A minibinder for the ferritin-like metal-binding protein YciE

The target was YciE from Paraburkholderia, a ferritin-like metal-binding protein; the sequence used may cover only one domain of it. The binder was a 74-residue minibinder with three helices. Each design below was compared with the reference, meaning the best design up to that point.

Target sequence: MTTHREELLRLLRDAHICGQGSARLLMVLLERHPGRGPCSATVENFLSRTLEHQDMLAGCVARIEENTLMQLPERSDPVELFSPEHSGTKDLSRELAHVRKCLSQEIELYSKIIATAEAGGFFETRFICEGIQSEKSSMVAWLRLHASHREPPGLH

Starting binder sequence: MSKKKDKSRKFTRKMIRKILKAIRKIMAEEIDTDDEPDDDIIEKIIKKLKRKFSDSSPKIRDLFEKIIKVYFGV

Modelled complex:
């Protein structure tokens, strides 16, 4: 029988995979569209916060399992990051839209986590994940505004 | 209170830029062509990066390890 605990652990692991992917996309975005302006600073902040969210998820899983030997899922293939001459030719607007789409999918997954944590009585996990979802929603809002602008290439 | 958060966020952003710049530089030094690097080259790059940041503060080393795990898929 699948319990709320087992379902919650599955959802948290899925969220960890998706968040690793979002962090990777933010790193690629910074690499392909270098800049020192406020947009670049905002994307760097999004990356920093996303890495913190991943730690918070790992902590939630560890506390629920009562076992520090929990194995986190493998990430996707990093091949694109190893192409040093594959720089700056992609449309920034399209890449920002891609990041926004991935974060929006994560937000939906966090809604399921929050509901399952509530139903199972995992209130610390619910509280933490509500905070993460709120931060990711703010990121999406920012990206929506900046993905629709026709700006010069680069994160200015 | 606000100034303390701003300084911490600026420090973290500065370190992210420094780590990503180091990754790009060492990748460019070790990968001569457009060919995909093999696992031996990737491991050499990771070892060089770990050495470069080995004397850094625990906060910087922690951030570095997180970035490496995401960047190289390890």
């Amino acid at each position: 029988m699948t319990t709320h605990r087992e379902e919650l652990l599955r959802l948290l692991r899925d969220a960890h995979i998706c968040g690793q992917g979002s962090a990777r996309l933010l790193m690629v975005l910074l690499e392909r569209h270098p800049g020192r302006g406020p947009c670049s600073a905002t994307v760097e902040n999004f990356l920093s916060r996303t890495l913190e969210h991943q730690d918070m998820l790992a902590g939630c899983v560890a506390r629920i399992e009562e076992n520090t030997l929990m194995q986190l899922p493998e990430r996707s293939d990093p091949v694109e990051l190893f192409s040093p001459e594959h720089s700056g030719t992609k449309d920034l607007s399209r890449e920002l839209a891609h990041v926004r789409k991935c974060l929006s999918q994560e937000i939906e997954l966090y809604s399921k986590i929050i509901a399952t944590a509530e139903a199972g009585g995992f209130f610390e996990t619910r509280f933490i994940c509500e905070g993460i979802q709120s931060e990711k929603s703010s990121m999406v809002a920012w990206l929506r505004l900046h993905a629709s602008h026709r700006e010069p290439p680069g994160l200015h | 209170m606000s100034k303390k958060k701003d300084k911490s966020r600026k420090f973290t952003r500065k370190m992210i830029r420094k780590i990503l710049k180091a990754i790009r530089k060492i990748m460019a030094e070790e990968i001569d062509t457009d060919d995909e690097p093999d696992d031996d080259i990737i491991e050499k790059i990771i070892k060089k990066l770990k050495r470069k940041f080995s004397d850094s503060s625990p906060k910087i080393r922690d951030l570095f390890e997180k970035i490496i795990k995401v960047y190289f898929g390890v």

The starting design lay against helical stretches of the target, using its first and third helices. On helix 1, binder R13 rested against target A41, E44 and N45, I16 touched S48, and R17 formed a salt bridge with E44 while sitting near the like-charged R36. Further along, binder L20 met target M27 and L30, R24 lay along E31, and M27 reached F82. On helix 3, binder K66 paired with target D55, I67 touched M27, and V70 nestled among A23, R24 and M27. Binder Y71 covered target M27 and L81 and hydrogen-bonded to E31. Binder helix 2 had no lasting contact with the target.

All structures and outcomes here were computed, with each effect judged from the predicted interface; nothing was measured, and whether any of these designs really binds is unknown.

The first design combined three mutations: R to D at position 17, Y to M at position 71 and G to Q at position 73. Together they made predicted binding much weaker, and the reference stayed as it was. Binder R17 had paired with target E44, Y71 had bonded to E31, and G73 had only grazed R75 and P78. With the mutations, the model could not place the binder reliably, so no new contacts can be read. A likely contributor is charge: D17 would have put an acid near the acidic E44.

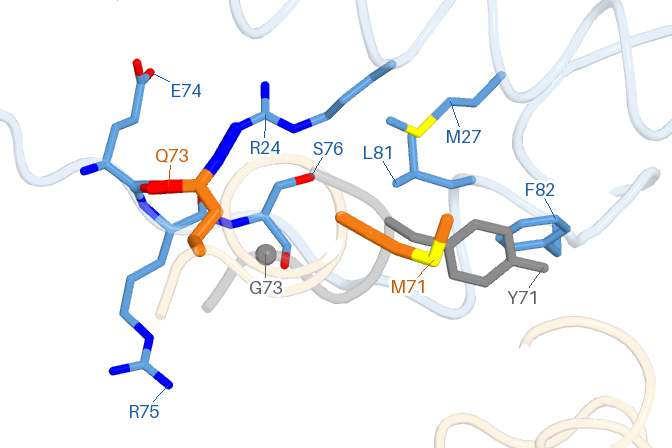
Close-up of Y71M and G73Q, with the old side chains in gray, the new ones in orange and target residues including R24, M27, L81 and F82 in blue. Only one of the repeated predictions is pictured each time, with dashes for its possible hydrogen bonds; the description keeps to bonds found in a majority of the models.

The next design carried M to F at position 27, I to D at position 42 and V to Y at position 74. Outcome of this combination: a large predicted destabilization of the complex with the target, so the reference was kept. Binder M27 had touched target F82, and F27 held no lasting contact. The other two positions, previously clear of the target, both found its R75: D42 through a salt bridge and Y74 by lying against it. The binder also shifted its placement. The new contacts at R75 probably did not make up for that shift, though the three effects cannot be separated.

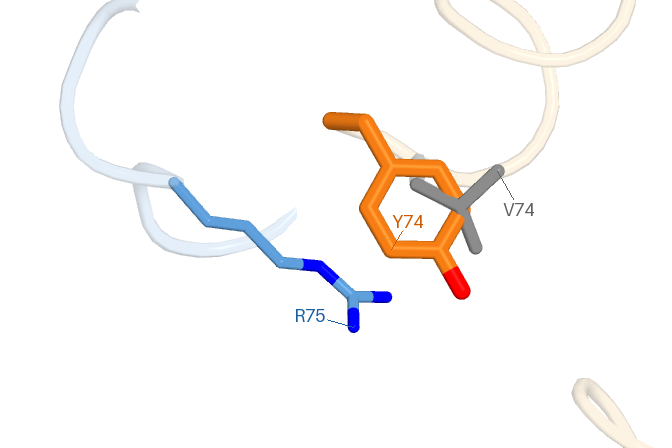
Close-up of V74Y beside target R75.

Binding was then evaluated for M to L at position 27, I to T at position 42 and V to F at position 70, which together hurt predicted binding badly. The reference did not change. Binder V70 had sat among target A23, R24 and M27, M27 had touched F82, and I42 had touched nothing on the target. The model gave no dependable placement for the mutated binder. Phenylalanine may have been too bulky for the place valine had filled, but the set does not isolate it.

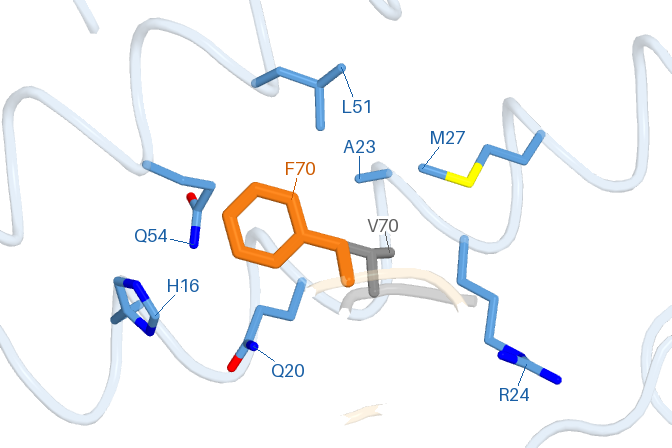
Close-up of V70F, with target residues including Q20, A23, R24, M27 and L51.

A single mutation followed, E to K at position 36, in a loop. It made predicted binding no different, and the reference was retained. E36 had only brushed target V79; K36 rested on V79 and formed a salt bridge with D77. An added charge pair at the edge of an interface may contribute little, which would fit this result.

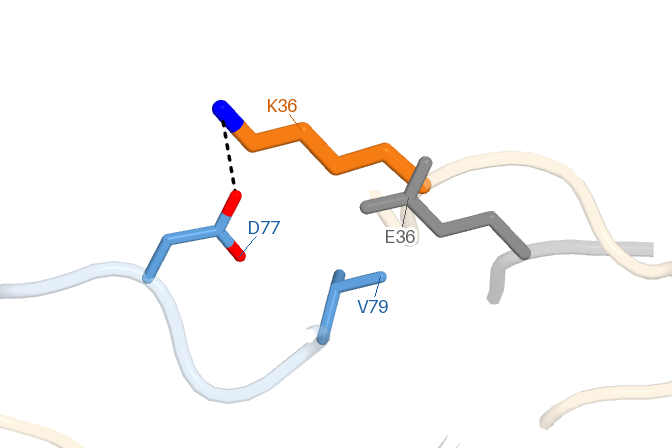
Close-up of E36K with target residues D77 and V79.

Next came I to A at position 42, on helix 2. Outcome of this mutation: it destabilized the predicted complex with the target, and the reference stayed in place. Neither I42 nor A42 held a lasting contact with the target, and binder Y71 even gained contact with target E31. The interface contacts therefore do not explain the loss.

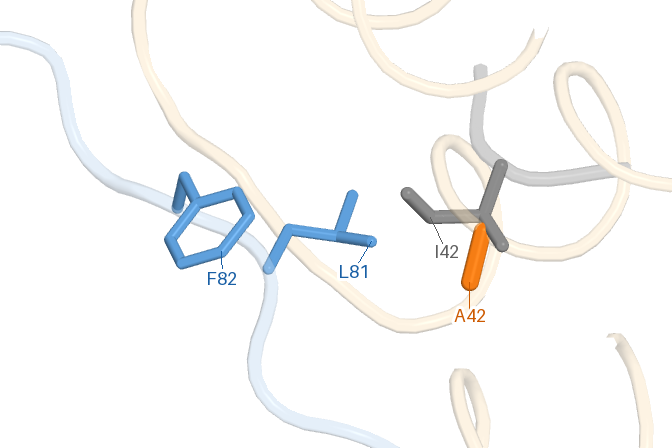
Close-up of I42A, with target residues L81 and F82.

Binding was evaluated for R to F at position 24, on helix 1, which helped predicted binding. This design became the reference. R24 had lain along target E31, and F24 kept that contact while giving up its positive charge. Elsewhere, binder R9 now rested on target R49, I16 reached L47, and R17 no longer sat close to the like-charged R36. The aromatic ring probably suited the greasy surroundings of target M27 and L30 better than a charged chain did.

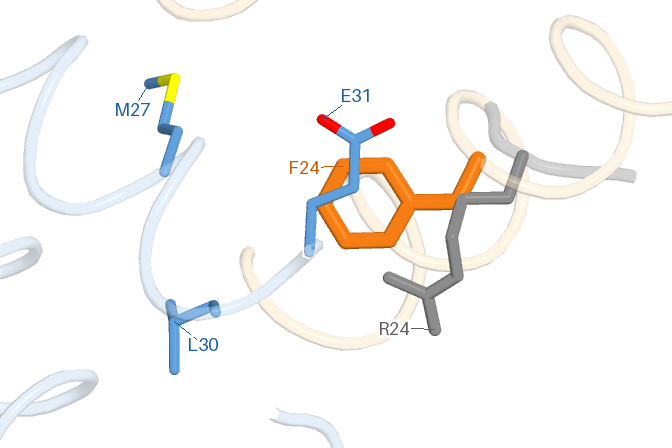
Close-up of R24F with target residues M27, L30 and E31.

The following design joined D to T at position 38, K to Q at position 66 and G to Q at position 73. Together they made predicted binding stronger, and this design was carried forward. K66 had formed a salt bridge with target D55; Q66 hydrogen-bonded to D55 instead, and also to the backbone of L51, while lying against L51. Q73 rested on target R24, where G73 had only grazed R75, and binder I67 gained contact with L51. Position 38 touched nothing before or after. Glutamine's uncharged polar end may suit this mixed spot, though the gain belongs to the set.

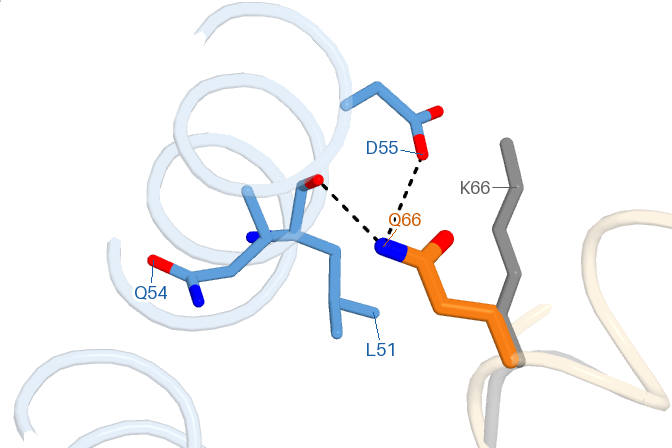
Close-up of K66Q with target residues L51, Q54 and D55.

Then came R to N at position 9, near the start of helix 1. Outcome of this mutation: it strongly destabilized the predicted complex, and the reference was unchanged. R9 had lain against target R49 despite their like charges. N9 removed that repulsion and hydrogen-bonded to R49, yet the design fell far behind. The shorter side chain probably covered less of the target surface than arginine had.

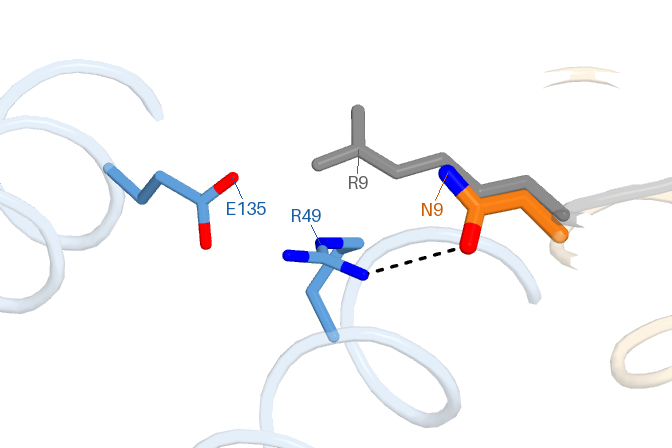
Close-up of R9N with target residues R49 and E135.

Binding was evaluated for I to V at position 16, V to I at position 70 and V to L at position 74, which in combination helped predicted binding. The design became the new reference. V16 kept contact with target L47 but gave up S48 and L51. I70 held A23, R24 and M27 and added Q20, while position 74 stayed clear of the target. Elsewhere, binder R9 formed a salt bridge with target E135, and R17 lay more closely on E44. The slightly larger I70 may have filled its greasy spot better, but no single mutation can take the credit.

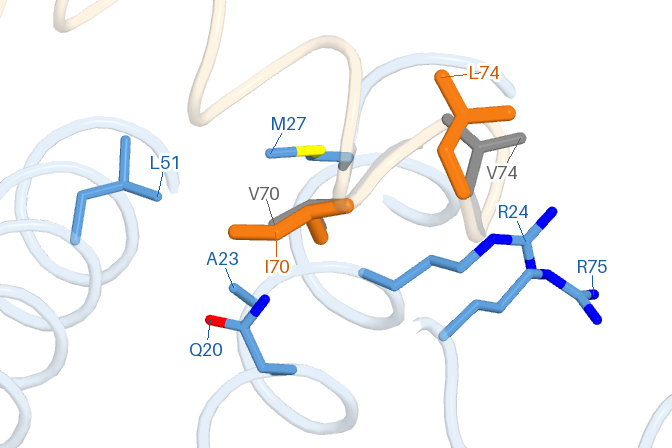
Close-up of V70I and V74L, with target residues including Q20, A23, R24 and M27.

A lone loop mutation came next, I to K at position 31. It made predicted binding no different, so the reference stood. Neither side chain touched the target, and the only change listed nearby was binder L20 gaining contact with target L47. With position 31 away from the interface, a small effect is unsurprising.

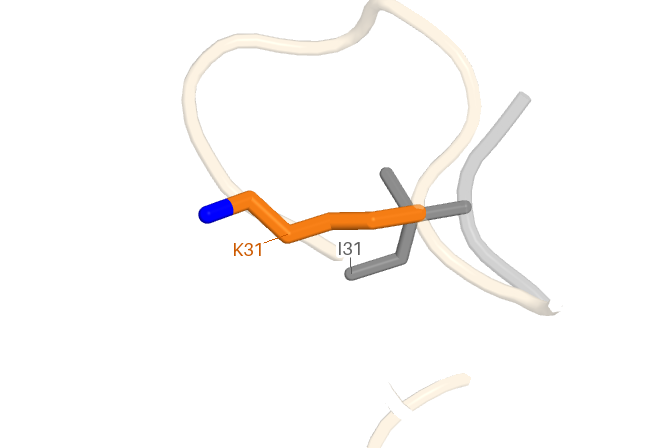
Close-up of I31K, where no target residue is close enough to be drawn.

Three mutations were then combined: L to Y at position 20, Q to S at position 66 and L to F at position 74. Outcome of this set: a large predicted destabilization of the complex, with the reference kept. L20 had sat on target M27, Q66 had bonded to the backbone of L51, and L74 had touched nothing. The mutated binder had no reliable placement. Tyrosine is larger than leucine and carries a polar hydroxyl, so it may have fitted poorly beside M27, but the other two mutations could share the blame.

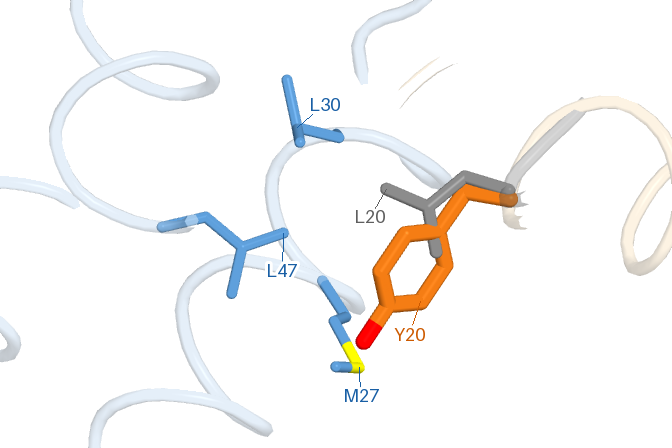
Close-up of L20Y, with the variant laid onto the earlier design's pose beside target residues M27, L30 and L47.

Binding was evaluated for R to E at position 17, K to P at position 69 and Q to L at position 73, which together hurt predicted binding severely. The reference did not move. R17 had formed a salt bridge with target E44, which the acidic E17 could not do, and Q73 had rested on R24. K69 had no target contact. Again the binder could not be placed with confidence. Proline tends to disrupt helices, so P69 may have disturbed helix 3, although the effects are entangled.

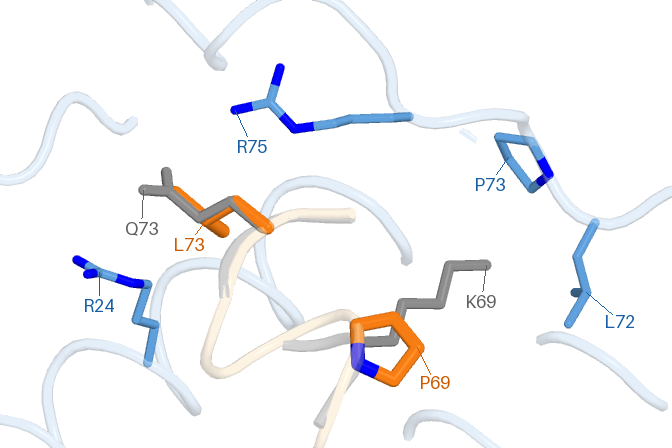
Close-up of Q73L and K69P, with the variant laid onto the earlier design's pose beside target residues R24, L72, P73 and R75.

The next design carried F to R at position 24, Y to I at position 71 and L to Q at position 74. Together they made predicted binding much weaker, leaving the reference in place. F24 had covered target L30 and E31; R24 formed a salt bridge with E31 but lost L30. I71 kept target M27 but lost the contacts with E31, including a hydrogen bond, and the bond from the binder's backbone to R24. The pose shifted, costing binder R13 its bond to N45 and Q73 its contact with R24. Isoleucine's side chain cannot hydrogen-bond, which may be part of the loss.

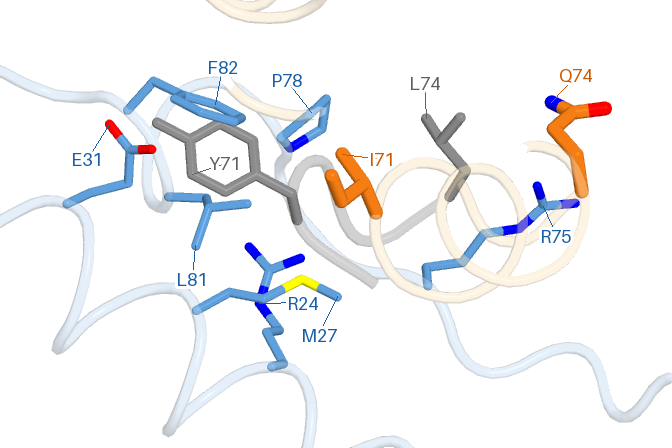
Close-up of Y71I and L74Q, with target residues including R24, M27, E31 and L81.

R to K at position 13 was then tried with I to K at position 31 and K to E at position 47. Outcome of this combination: the predicted complex with the target was left essentially unchanged, and the reference was kept. R13 had hydrogen-bonded to target N45 and rested on it; K13 kept only the resting contact. Positions 31 and 47 stayed clear of the target. That one hydrogen bond probably mattered little.

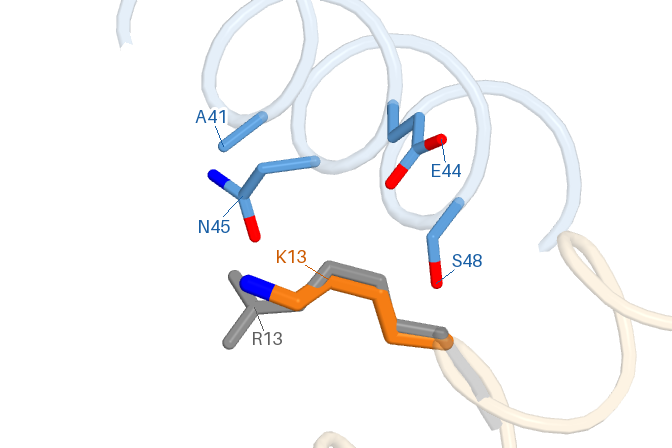
Close-up of R13K with target residues A41, E44, N45 and S48.

Binding was evaluated for R to K at position 13, I to K at position 31 and D to K at position 62, which neither helped nor hurt predicted binding. The reference remained. K13 again lost the bond to target N45 but stayed against it. D62 had no lasting contact, whereas K62 formed a salt bridge with D55, and binder V16 gained L51. The extra charge pair may simply have offset small losses elsewhere.

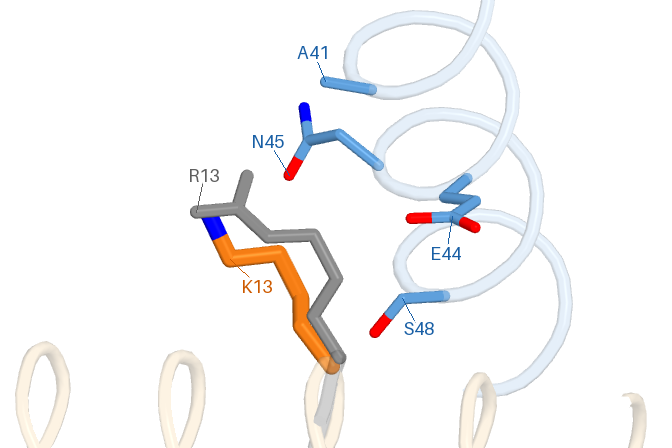
Close-up of R13K, in the design that also carried D62K, with target residues A41, E44, N45 and S48.

E to K at position 36 was tested again, now on the newer reference. It made predicted binding no different, and the reference stayed. This time neither E36 nor K36 held any lasting contact with the target, which fits the lack of effect.

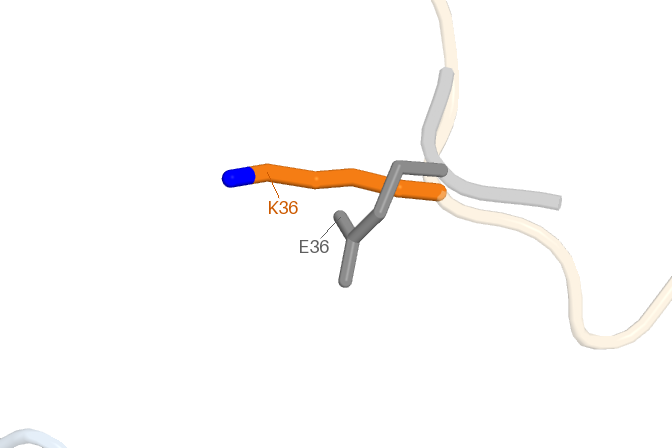
Close-up of E36K on the later reference, where no target residue is close enough to be drawn.

The last design combined D to K at position 35, I to V at position 68 and K to R at position 69. Outcome of these mutations: the predicted complex was left about as it was, and the reference held. None of the three positions touched the target before or after. Binder R13 exchanged its hydrogen bond with target N45 for a salt bridge with E44, and V16 gained S48. The mutations were conservative at 68 and 69, and all three lay off the interface, so little change was to be expected.

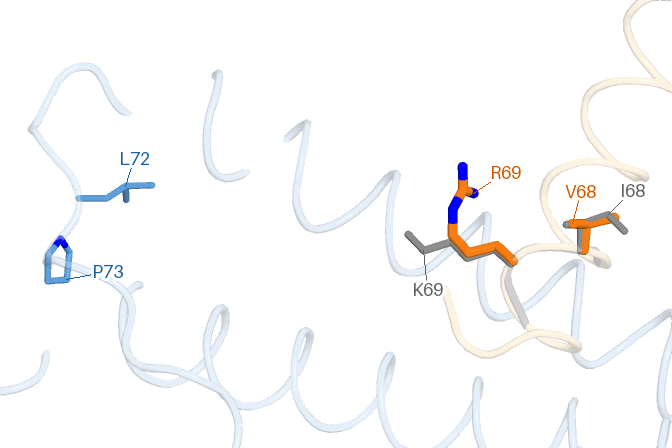
Close-up of K69R and I68V, with target residues L72 and P73.

The best design overall was therefore the one that introduced V16, I70 and L74 on top of F24, T38, Q66 and Q73. Its predicted advantage over the starting design was large, and its modelled interface was confident.

Final binder sequence: MSKKKDKSRKFTRKMVRKILKAIFKIMAEEIDTDDEPTDDIIEKIIKKLKRKFSDSSPKIRDLFEQIIKIYFQL

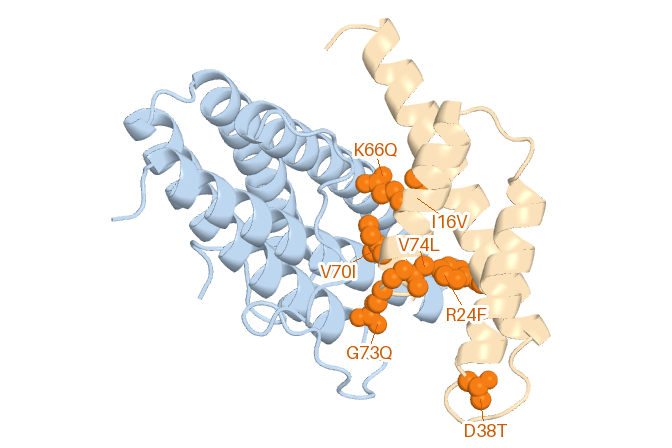
The whole final complex, with the target in pale blue, the binder in pale orange and the side chains that differ from the start as orange spheres.

What the predictions favor for this target is a binder that lays two helices over its helical surface, greasy in the middle and selectively polar around it. At position 24, phenylalanine against target L30 and E31 was the clearest gain, since it was tested alone. Isoleucine at 70, among target Q20, A23, R24 and M27, came with a gain, while phenylalanine there came with a large loss; both were in combinations. Leucine at 20 sits on target M27, and tyrosine there appeared only in a failing set. Position 71 seems to want tyrosine, which covers target M27 and bonds to E31; methionine and isoleucine both came with large losses, never alone.

Around that core, a long arginine at position 9 is favored over asparagine, again on the evidence of a single mutation. A positive charge at 17 suits target E44, and both acids tried there came in sets that fared far worse. Position 13 tolerated lysine in place of arginine. Glutamine at 66 can bond to the backbone of target L51, and glutamine at 73 can rest on R24, though Q73 also appeared in one poor set.

The predictions advise against acids facing E44, and advise caution with proline in helix 3 and with bulkier side chains at 20 and 70. Isoleucine at 42 is best left alone even though it does not touch the target. Lysine at 31 or 36 changed little, so charge added there is not expected to buy affinity.